Target, a bacterial nickel-type superoxide dismutase maturation protease: MRWFSSYRLHGHSLAPRLPQHSLIISMRWPSRWRLTPGATVVVEHPRLGQLVKRLHRIDDNGRLWLRGEHPDGLSSEQMGPVSRQCIKGRVVFSVAATPSSHQLRHGA

Starting binder, a 122-residue nanobody: DVQLVESGGGLVQPGGSLRLSCAASGFTFSIYVMGWFRQAPGKEREFIGAIVNRGSYTFYAVSVKGRFTISRDNSKNTLYLQMNSLRPEDTAVYYCAANRGSRGPDPRVQYWGQGTLVTVSS

Backbone model:
């Protein structure tokens, strides 16, 4: 199992903070390592497959509830909770895609 | 004030070697995941590799694996990139990057260096 993985982010559920096509780099996160609400995680969801979401909260039974950041995405309740074992990694770097030169805004 | 300052860039022939350094100040270097990125003219910024805060694990993009080596010296607050067997396609501005590994909630790169230019040309 690799310690790091790279992904190109699809969808808008973490926009505007993590826009579509962001480069994300995740690191394996062993179960003994603390994982706090607010972290961005790579999840192998039992029903939905591979997701990249925010950890919203950890309930009293230790189950992890996920969320997106876009109002049109799945709610925490629709995704339902996952066990800690479903967390394949924590995102440790993200870099937004650079806009094309003819569409540049400040900071390109 | 936080600073990341890259050095060691320059002009080198294909097949040559360079060693880049990234000197860090203004934060507790030993708790940050450090990475190297590069950006060639007209291209998107490319991830090269990363090293965990204690240095025990590294990762390399396929384009540089076997040729580049990332290391860090936490006692000197310095990140390194050893580049061997350089090719013209390695021509780019090289940036170091820092993010608070296991301790921070935000995965966006927290600190960027100013960049150092590496030109590989005969």
């Amino acid at each position: 199992m690799r310690w790091f993985s790279s992904y190109r982010l699809h969808g808008h559920s973490l926009a505007p903070r993590l826009p579509q096509h962001s480069l994300i780099i995740s690191m394996r996160w062993p179960s003994r390592w603390r994982l706090t609400p607010g972290a961005t995680v790579v999840v192998e969801h039992p029903r939905l497959g591979q997701l990249v979401k925010r950890l919203h909260r950890i309930d009293d039974n230790g189950r992890l509830w996920l969320r997106g950041e876009h109002p049109d995405g799945l709610s925490s309740e629709q995704m339902g909770p996952v066990s800690r074992q479903c967390i394949k990694g924590r995102v440790v770097f993200s870099v937004a895609a650079t806009p094309s030169s003819h569409q540049l805004r400040h900071g390109a | 004030d936080v600073q990341l300052v890259e050095s060691g860039g320059g002009l080198v022939q294909p097949g040559g070697s360079l060693r880049l350094s990234c000197a860090a100040s203004g934060f507790t270097f030993s708790i940050y995941v450090m990475g190297w990125f590069r950006q060639a003219p007209g291209k998107e910024r490319e991830f090269i590799g990363a090293i965990v805060n204690r240095g025990s694990y590294t990762f390399y993009a396929v384009s540089v694996k076997g040729r580049f080596t990332i290391s860090r010296d936490n006692s000197k607050n310095t990140l390194y990139l050893q580049m061997n067997s350089l090719r013209p396609e390695d021509t780019a501005v090289y940036y170091c990057a820092a993010n608070r590994g296991s301790r921070g909630p935000d995965p966006r790169v927290q600190y960027w260096g100013q960049g150092t230019l590496v030109t590989v040309s005969s």

The site centred on hydrophobic strand residues of the target, including F4, I25, M27, F93 and V95. The nanobody met them with its three CDRs and framework residues F37, F47 and W112, while CDR3 also reached target R17 and R90. Numbering runs sequentially along each chain, and residues belong to the binder unless marked as the target's. All structures and binding effects here are a prediction model's presumably reasonable estimates, and none was measured. Each mutant was compared with the parent sequence, the best design up to that point.

## Mutant 1: A50W and P105L

A50 in CDR2 rested against target F4, and P105 in CDR3 against target G38. In short, predicted binding with A50W and P105L was far worse. The complex could not be modelled reliably. Tryptophan may have been too large for position 50, though the two effects were not separated.

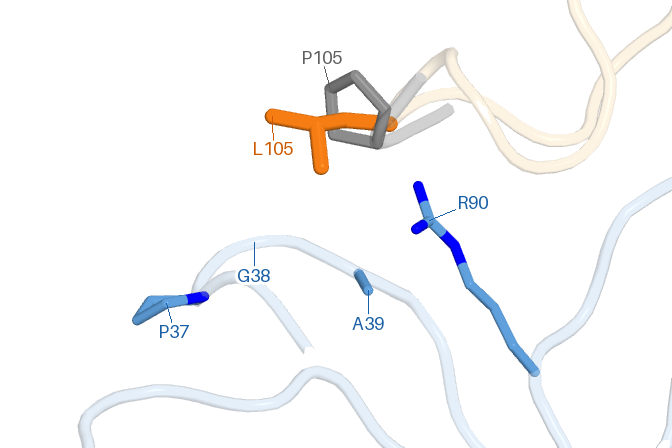
P105L near target P37, G38, A39 and R90, with the old side chain gray, the new one orange and target residues blue. Here and below, any dashes link polar atoms that lie close in one sampled model; some don't hold up in repeat predictions, and the text doesn't count them.

## Mutant 2: G35R and F59L

G35 in CDR1 grazed target F93, and F59 in CDR2 lay against target F4. When G35R and F59L entered the parent sequence, predicted binding declined sharply. No dependable binding mode emerged, perhaps because a long, charged arginine could not fit beside the ring of target F93.

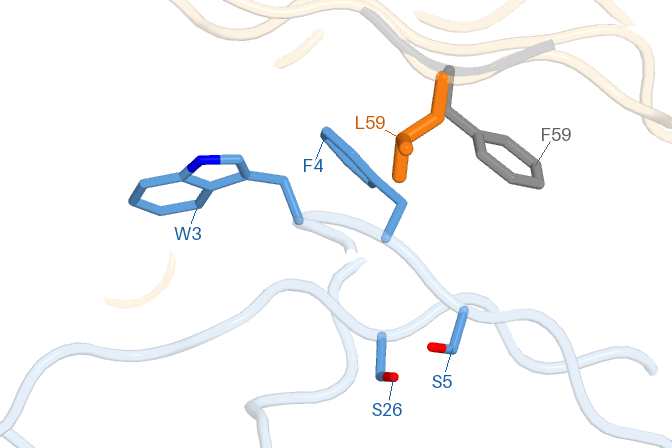
F59L laid onto the parent's pose, near target W3, F4, S5 and S26.

## Mutant 3: G104E

G104 in CDR3 made a hydrogen bond from its backbone to target R90. Relative to the parent sequence, G104E seemed to leave modelled complex formation about the same, and it was not kept. Glutamate preserved the bond, which presumably needed no particular side chain.

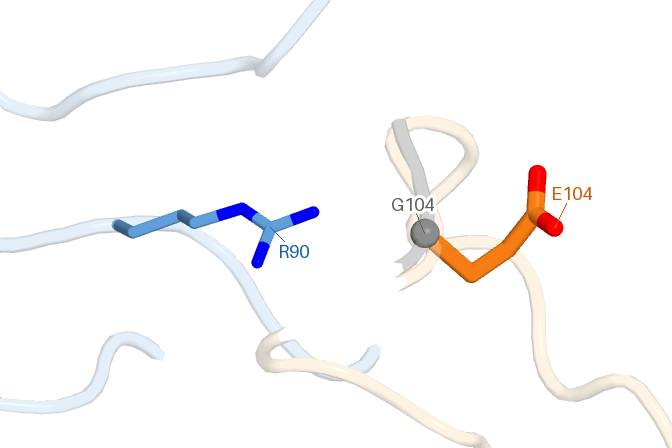
G104E beside target R90.

## Mutant 4: P105D

P105 sat against target G38. For P105D, predicted binding was steady, and the parent sequence stayed. Aspartate retained that contact and added a salt bridge to target R54. The cost of taking both charges out of water may have cancelled the benefit.

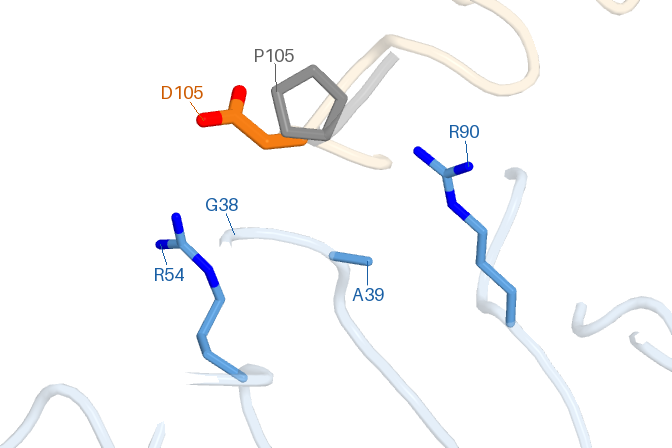
P105D with target G38, A39, R54 and R90.

## Mutant 5: N99Y and P107S

In CDR3, N99 hydrogen-bonded to the backbone of target V92 and touched target F93. P107 contacted target L18, V91 and S94, sharing a backbone hydrogen bond with the last. The N99Y/P107S mutant was predicted to bind less strongly than the parent sequence. Its placement was uncertain, but losing either the asparagine amide or the rigid proline ring could have unsettled the loop.

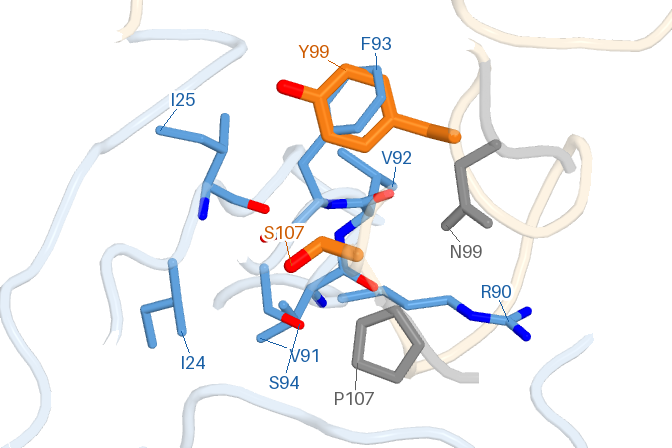
N99Y and P107S laid onto the parent's pose, near target I24, I25 and R90 through S94.

## Mutant 6: Y57W and T58V

In CDR2, Y57 leaned on target W3, while T58 only brushed target F4. In a word, the predicted effect of Y57W with T58V was neutral, and neither was retained. W57 still met target W3 and V58 stayed marginal, suggesting that either aromatic side chain could serve at 57.

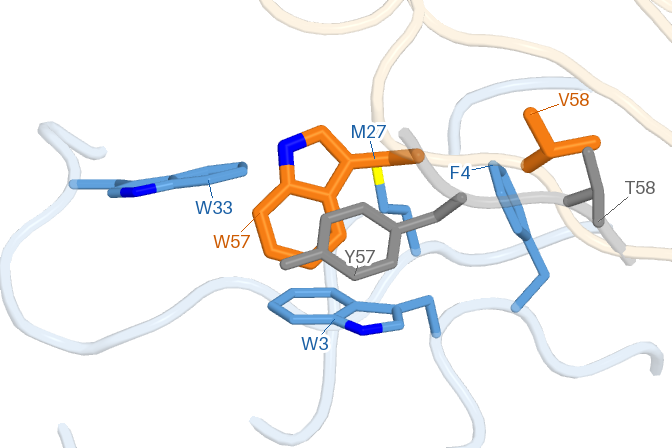
Y57W and T58V with target W3, F4, M27 and W33.

## Mutant 7: A97W

A97, at the base of CDR3, made slight contact with target F93. Once A97W was introduced, expected binding fell steeply. No reliable complex was obtained. The likely reason was a lack of room for an indole ring in place of a methyl group.

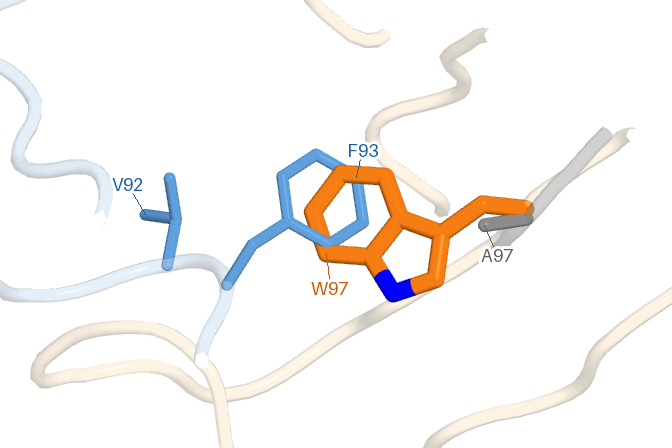
A97W laid onto the parent's pose, beside target V92 and F93.

## Mutant 8: A50D and A97G

A50 touched target F4, and A97 lay at the edge of target F93. Compared with the parent sequence, A50D with A97G seemed to strongly disfavor the modelled complex. The new contacts could not be established. Aspartate may have buried a charge against a hydrophobic surface, and glycine may have loosened the base of CDR3.

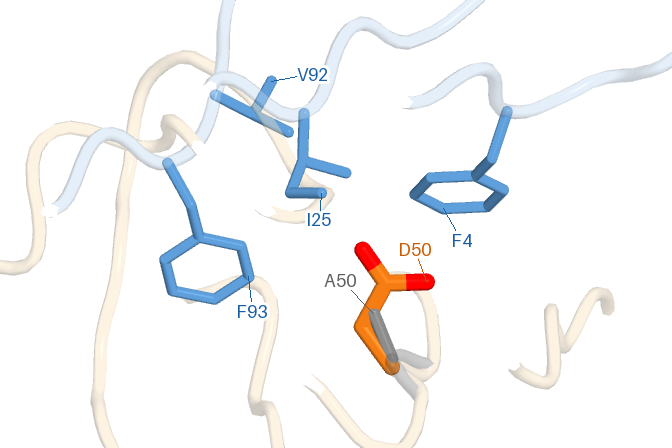
A50D laid onto the parent's pose, among target F4, I25, V92 and F93.

## Mutant 9: V33I and A97D

V33 in CDR1 pressed against target F93, which A97 only just reached. The V33I/A97D mutant was computed to bind far less strongly than the parent sequence. It had no trustworthy placement. A carboxylate next to target F93 was a plausible cause, although this pair alone could not show that.

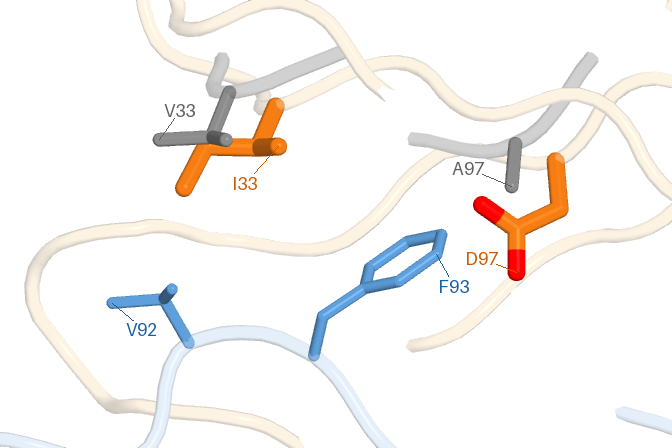
V33I and A97D beside target V92 and F93.

## Mutant 10: F59I

F59 contacted target F4. For F59I, expected binding was essentially unchanged, so phenylalanine stayed. Isoleucine met the same ring, suggesting that a hydrophobic side chain sufficed without being aromatic. This also made G35R the likelier problem in mutant 2.

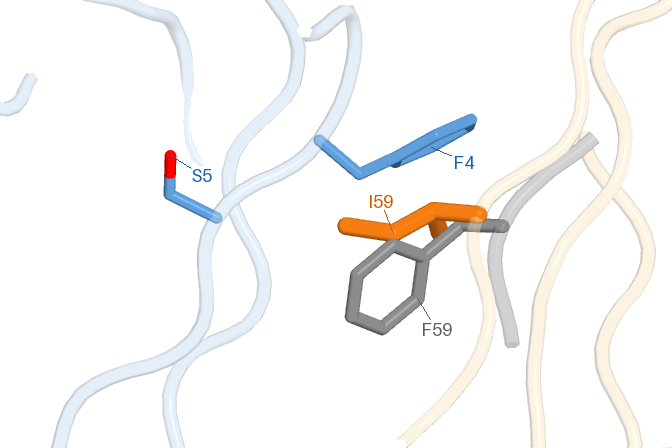
F59I with target F4 and S5.

## Mutant 11: A50E

The methyl group of A50 faced target F4. Put briefly, the prediction for A50E was much worse. The binder could not be placed with confidence. This single substitution, together with the pairs containing A50W and A50D, suggested a tight, nonpolar space unsuited to bulk or charge.

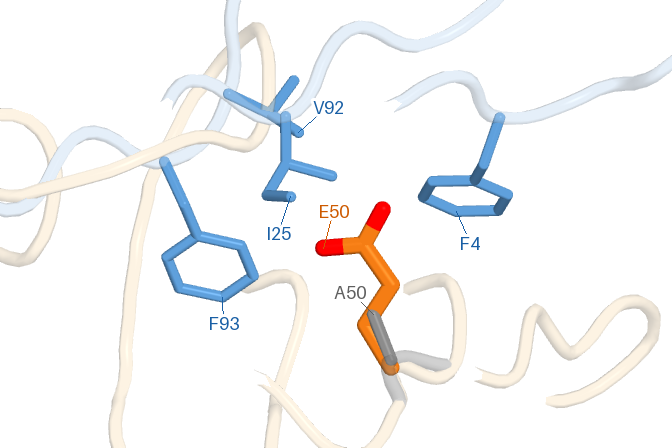
A50E laid onto the parent's pose, among target F4, I25, V92 and F93.

## Mutant 12: P105V and D106F

P105 touched target G38, and its neighbor D106 formed a salt bridge with target R17. With P105V and D106F in the parent sequence, predicted binding dropped greatly. No convincing complex emerged. Losing the salt bridge may have contributed, as may a branched hydrophobic residue at 105, where aspartate had been tolerated.

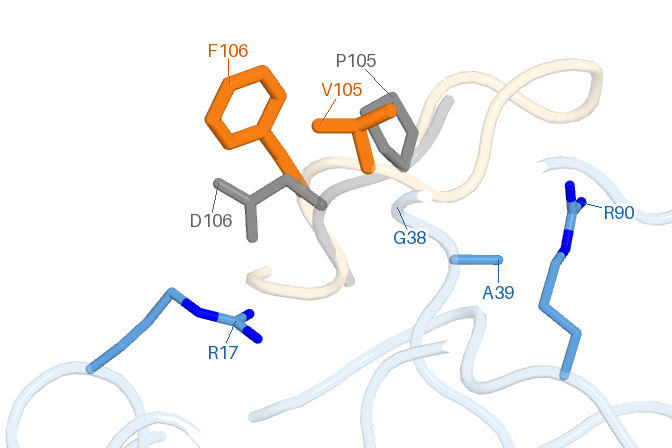
P105V and D106F with target R17, G38, A39 and R90.

## Mutant 13: V33I and V52T

V33 contacted target F93, while V52 in CDR2 lay against target F4 and M27. Relative to the parent sequence, V33I with V52T seemed to favor complex formation in the model, and both were carried forward.

The binder shifted, with I33 spanning target F4, M27, V92 and F93, and T52 keeping target F4. A97 settled against target F93, and Q110 hydrogen-bonded to the backbone of target S94. Meanwhile R108 approached the like charge of target R54, and G104, D106 and P107 lost their respective links to target R90, R17 and L18. Isoleucine's extra carbon probably filled the hydrophobic patch better, though V52T may have contributed. The result also pointed to A97D as the liability in mutant 9.

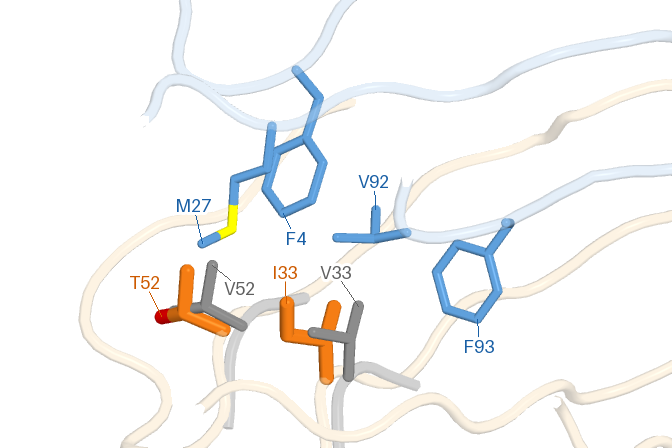
V33I and V52T with target F4, M27, V92 and F93.

## Mutant 14: A98I

A98 in CDR3 skimmed target F93. For A98I, predicted binding was lower, and alanine stayed. Isoleucine still scarcely reached that ring, but the binder moved. R103 gained contact with target G38, and P105 with target R17 and V91, whereas A97 left target F93 and N99 lost its packing and hydrogen bond with target V92. Those central contacts apparently mattered more.

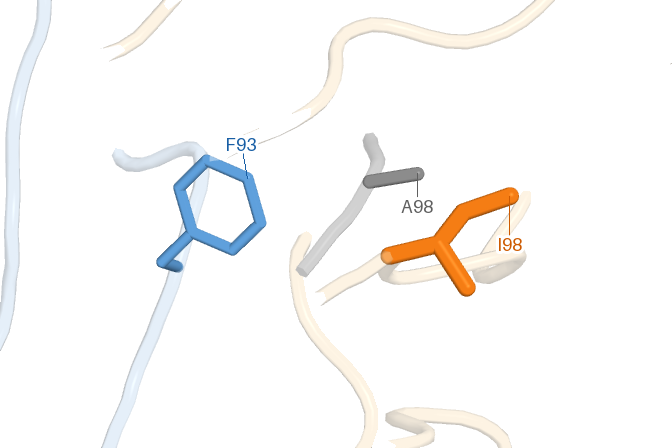
A98I beside target F93.

## Mutant 15: I51F and A97R

I51 in CDR2 made only glancing contact with target F4, while A97 now rested on target F93. The I51F/A97R mutant was predicted to bind much more weakly than the parent sequence. Its binding mode was unresolved. Crowding by arginine would agree with the A97W result, although I51F could also have done harm.

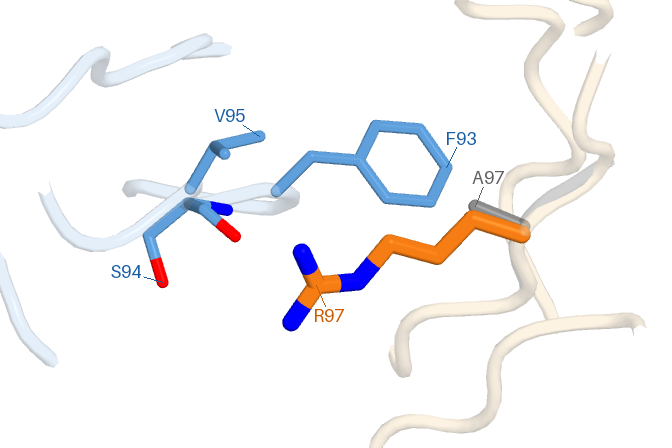
A97R laid onto the parent's pose, near target F93, S94 and V95.

## Mutant 16: I33S

I33 bridged target F4, M27, V92 and F93. Summed up, I33S was far worse for predicted binding. The binder shifted, and serine kept only a faint contact with target F93. A small polar side chain presumably left the hydrophobic patch unfilled.

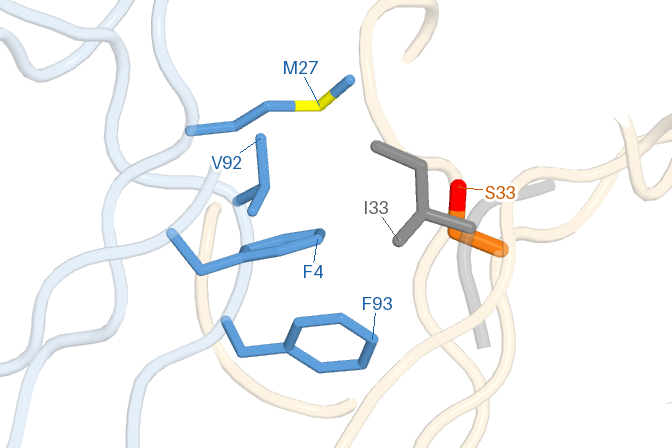
I33S with target F4, M27, V92 and F93.

## Mutant 17: S102R and Q110I

In CDR3, S102 lightly touched target W29 and R90, and Q110 hydrogen-bonded to the backbone of target S94. When S102R and Q110I were introduced, predicted binding improved, and this mutant became the parent sequence.

R102 lay against target W33 despite the nearby positive charge of target R32, and I110 met target F93. As the binder moved, F59 reached target S5 and N99 hydrogen-bonded to target R90. R108 left the like-charged target R17, and W112 lost target V95. Added packing on the target's aromatic rings may explain the gain, but neither substitution was tested alone.

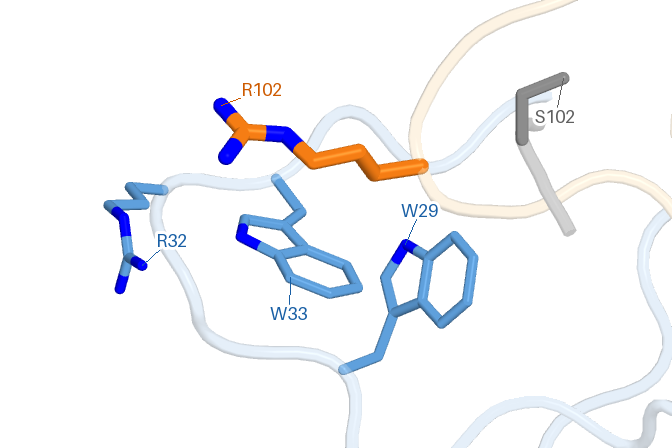
S102R with target W29, R32 and W33.

## Mutant 18: G35A

G35 hardly reached target F93. Compared with the parent sequence, G35A seemed to favor the predicted complex, and it was kept. Alanine sat against that ring, and P107 gained contact with target T36. A methyl group probably filled a gap too small for the arginine of mutant 2.

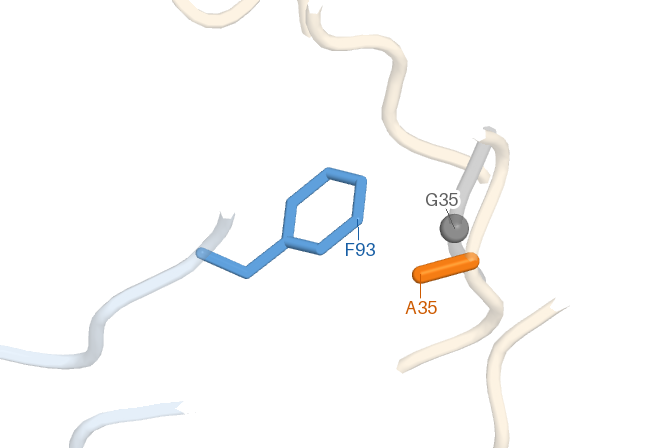
G35A beside target F93.

## The resulting design

The best design carried V33I, G35A, V52T, S102R and Q110I. It was predicted to bind far better than the start, with a confidently modelled interface.

Final sequence: DVQLVESGGGLVQPGGSLRLSCAASGFTFSIYIMAWFRQAPGKEREFIGAITNRGSYTFYAVSVKGRFTISRDNSKNTLYLQMNSLRPEDTAVYYCAANRGRRGPDPRVIYWGQGTLVTVSS

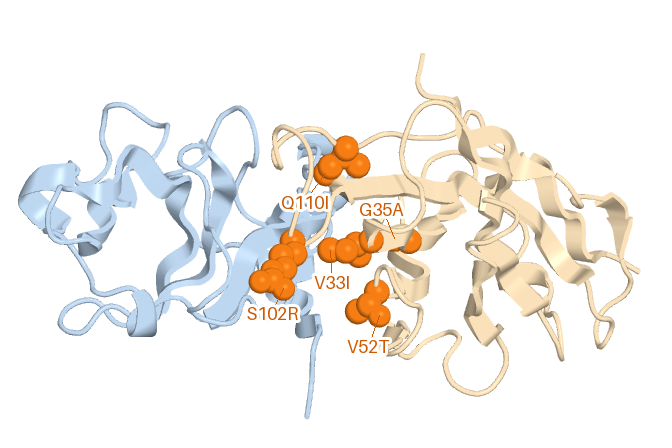
The whole final complex, with the target pale blue, the binder pale orange and side chains that differ from the start as orange spheres.

## What this target wants

The predictions favored close hydrophobic packing around target F4 and F93. Isoleucine at 33 bridged both rings, while A35, F37, A97, N99 and I110 surrounded target F93, and A50, T52 and F59 covered target F4. Alanine was the best residue tried at 35, 50 and 97, apparently because space was limited. Position 59 accepted phenylalanine or isoleucine, and 57 accepted tyrosine or tryptophan against target W3. In CDR3, N99 supplied a hydrogen bond and R102 reached target W33, though neither contribution was isolated.

The predictions disfavored every mutant with bulk or charge at 35, 50 or 97, as well as serine at 33 and isoleucine at 98. Acidic residues at 104 or 105 brought no expected gain, even with a new salt bridge. Overall, the models favored nonpolar side chains sized to the gaps around the target's aromatic rings.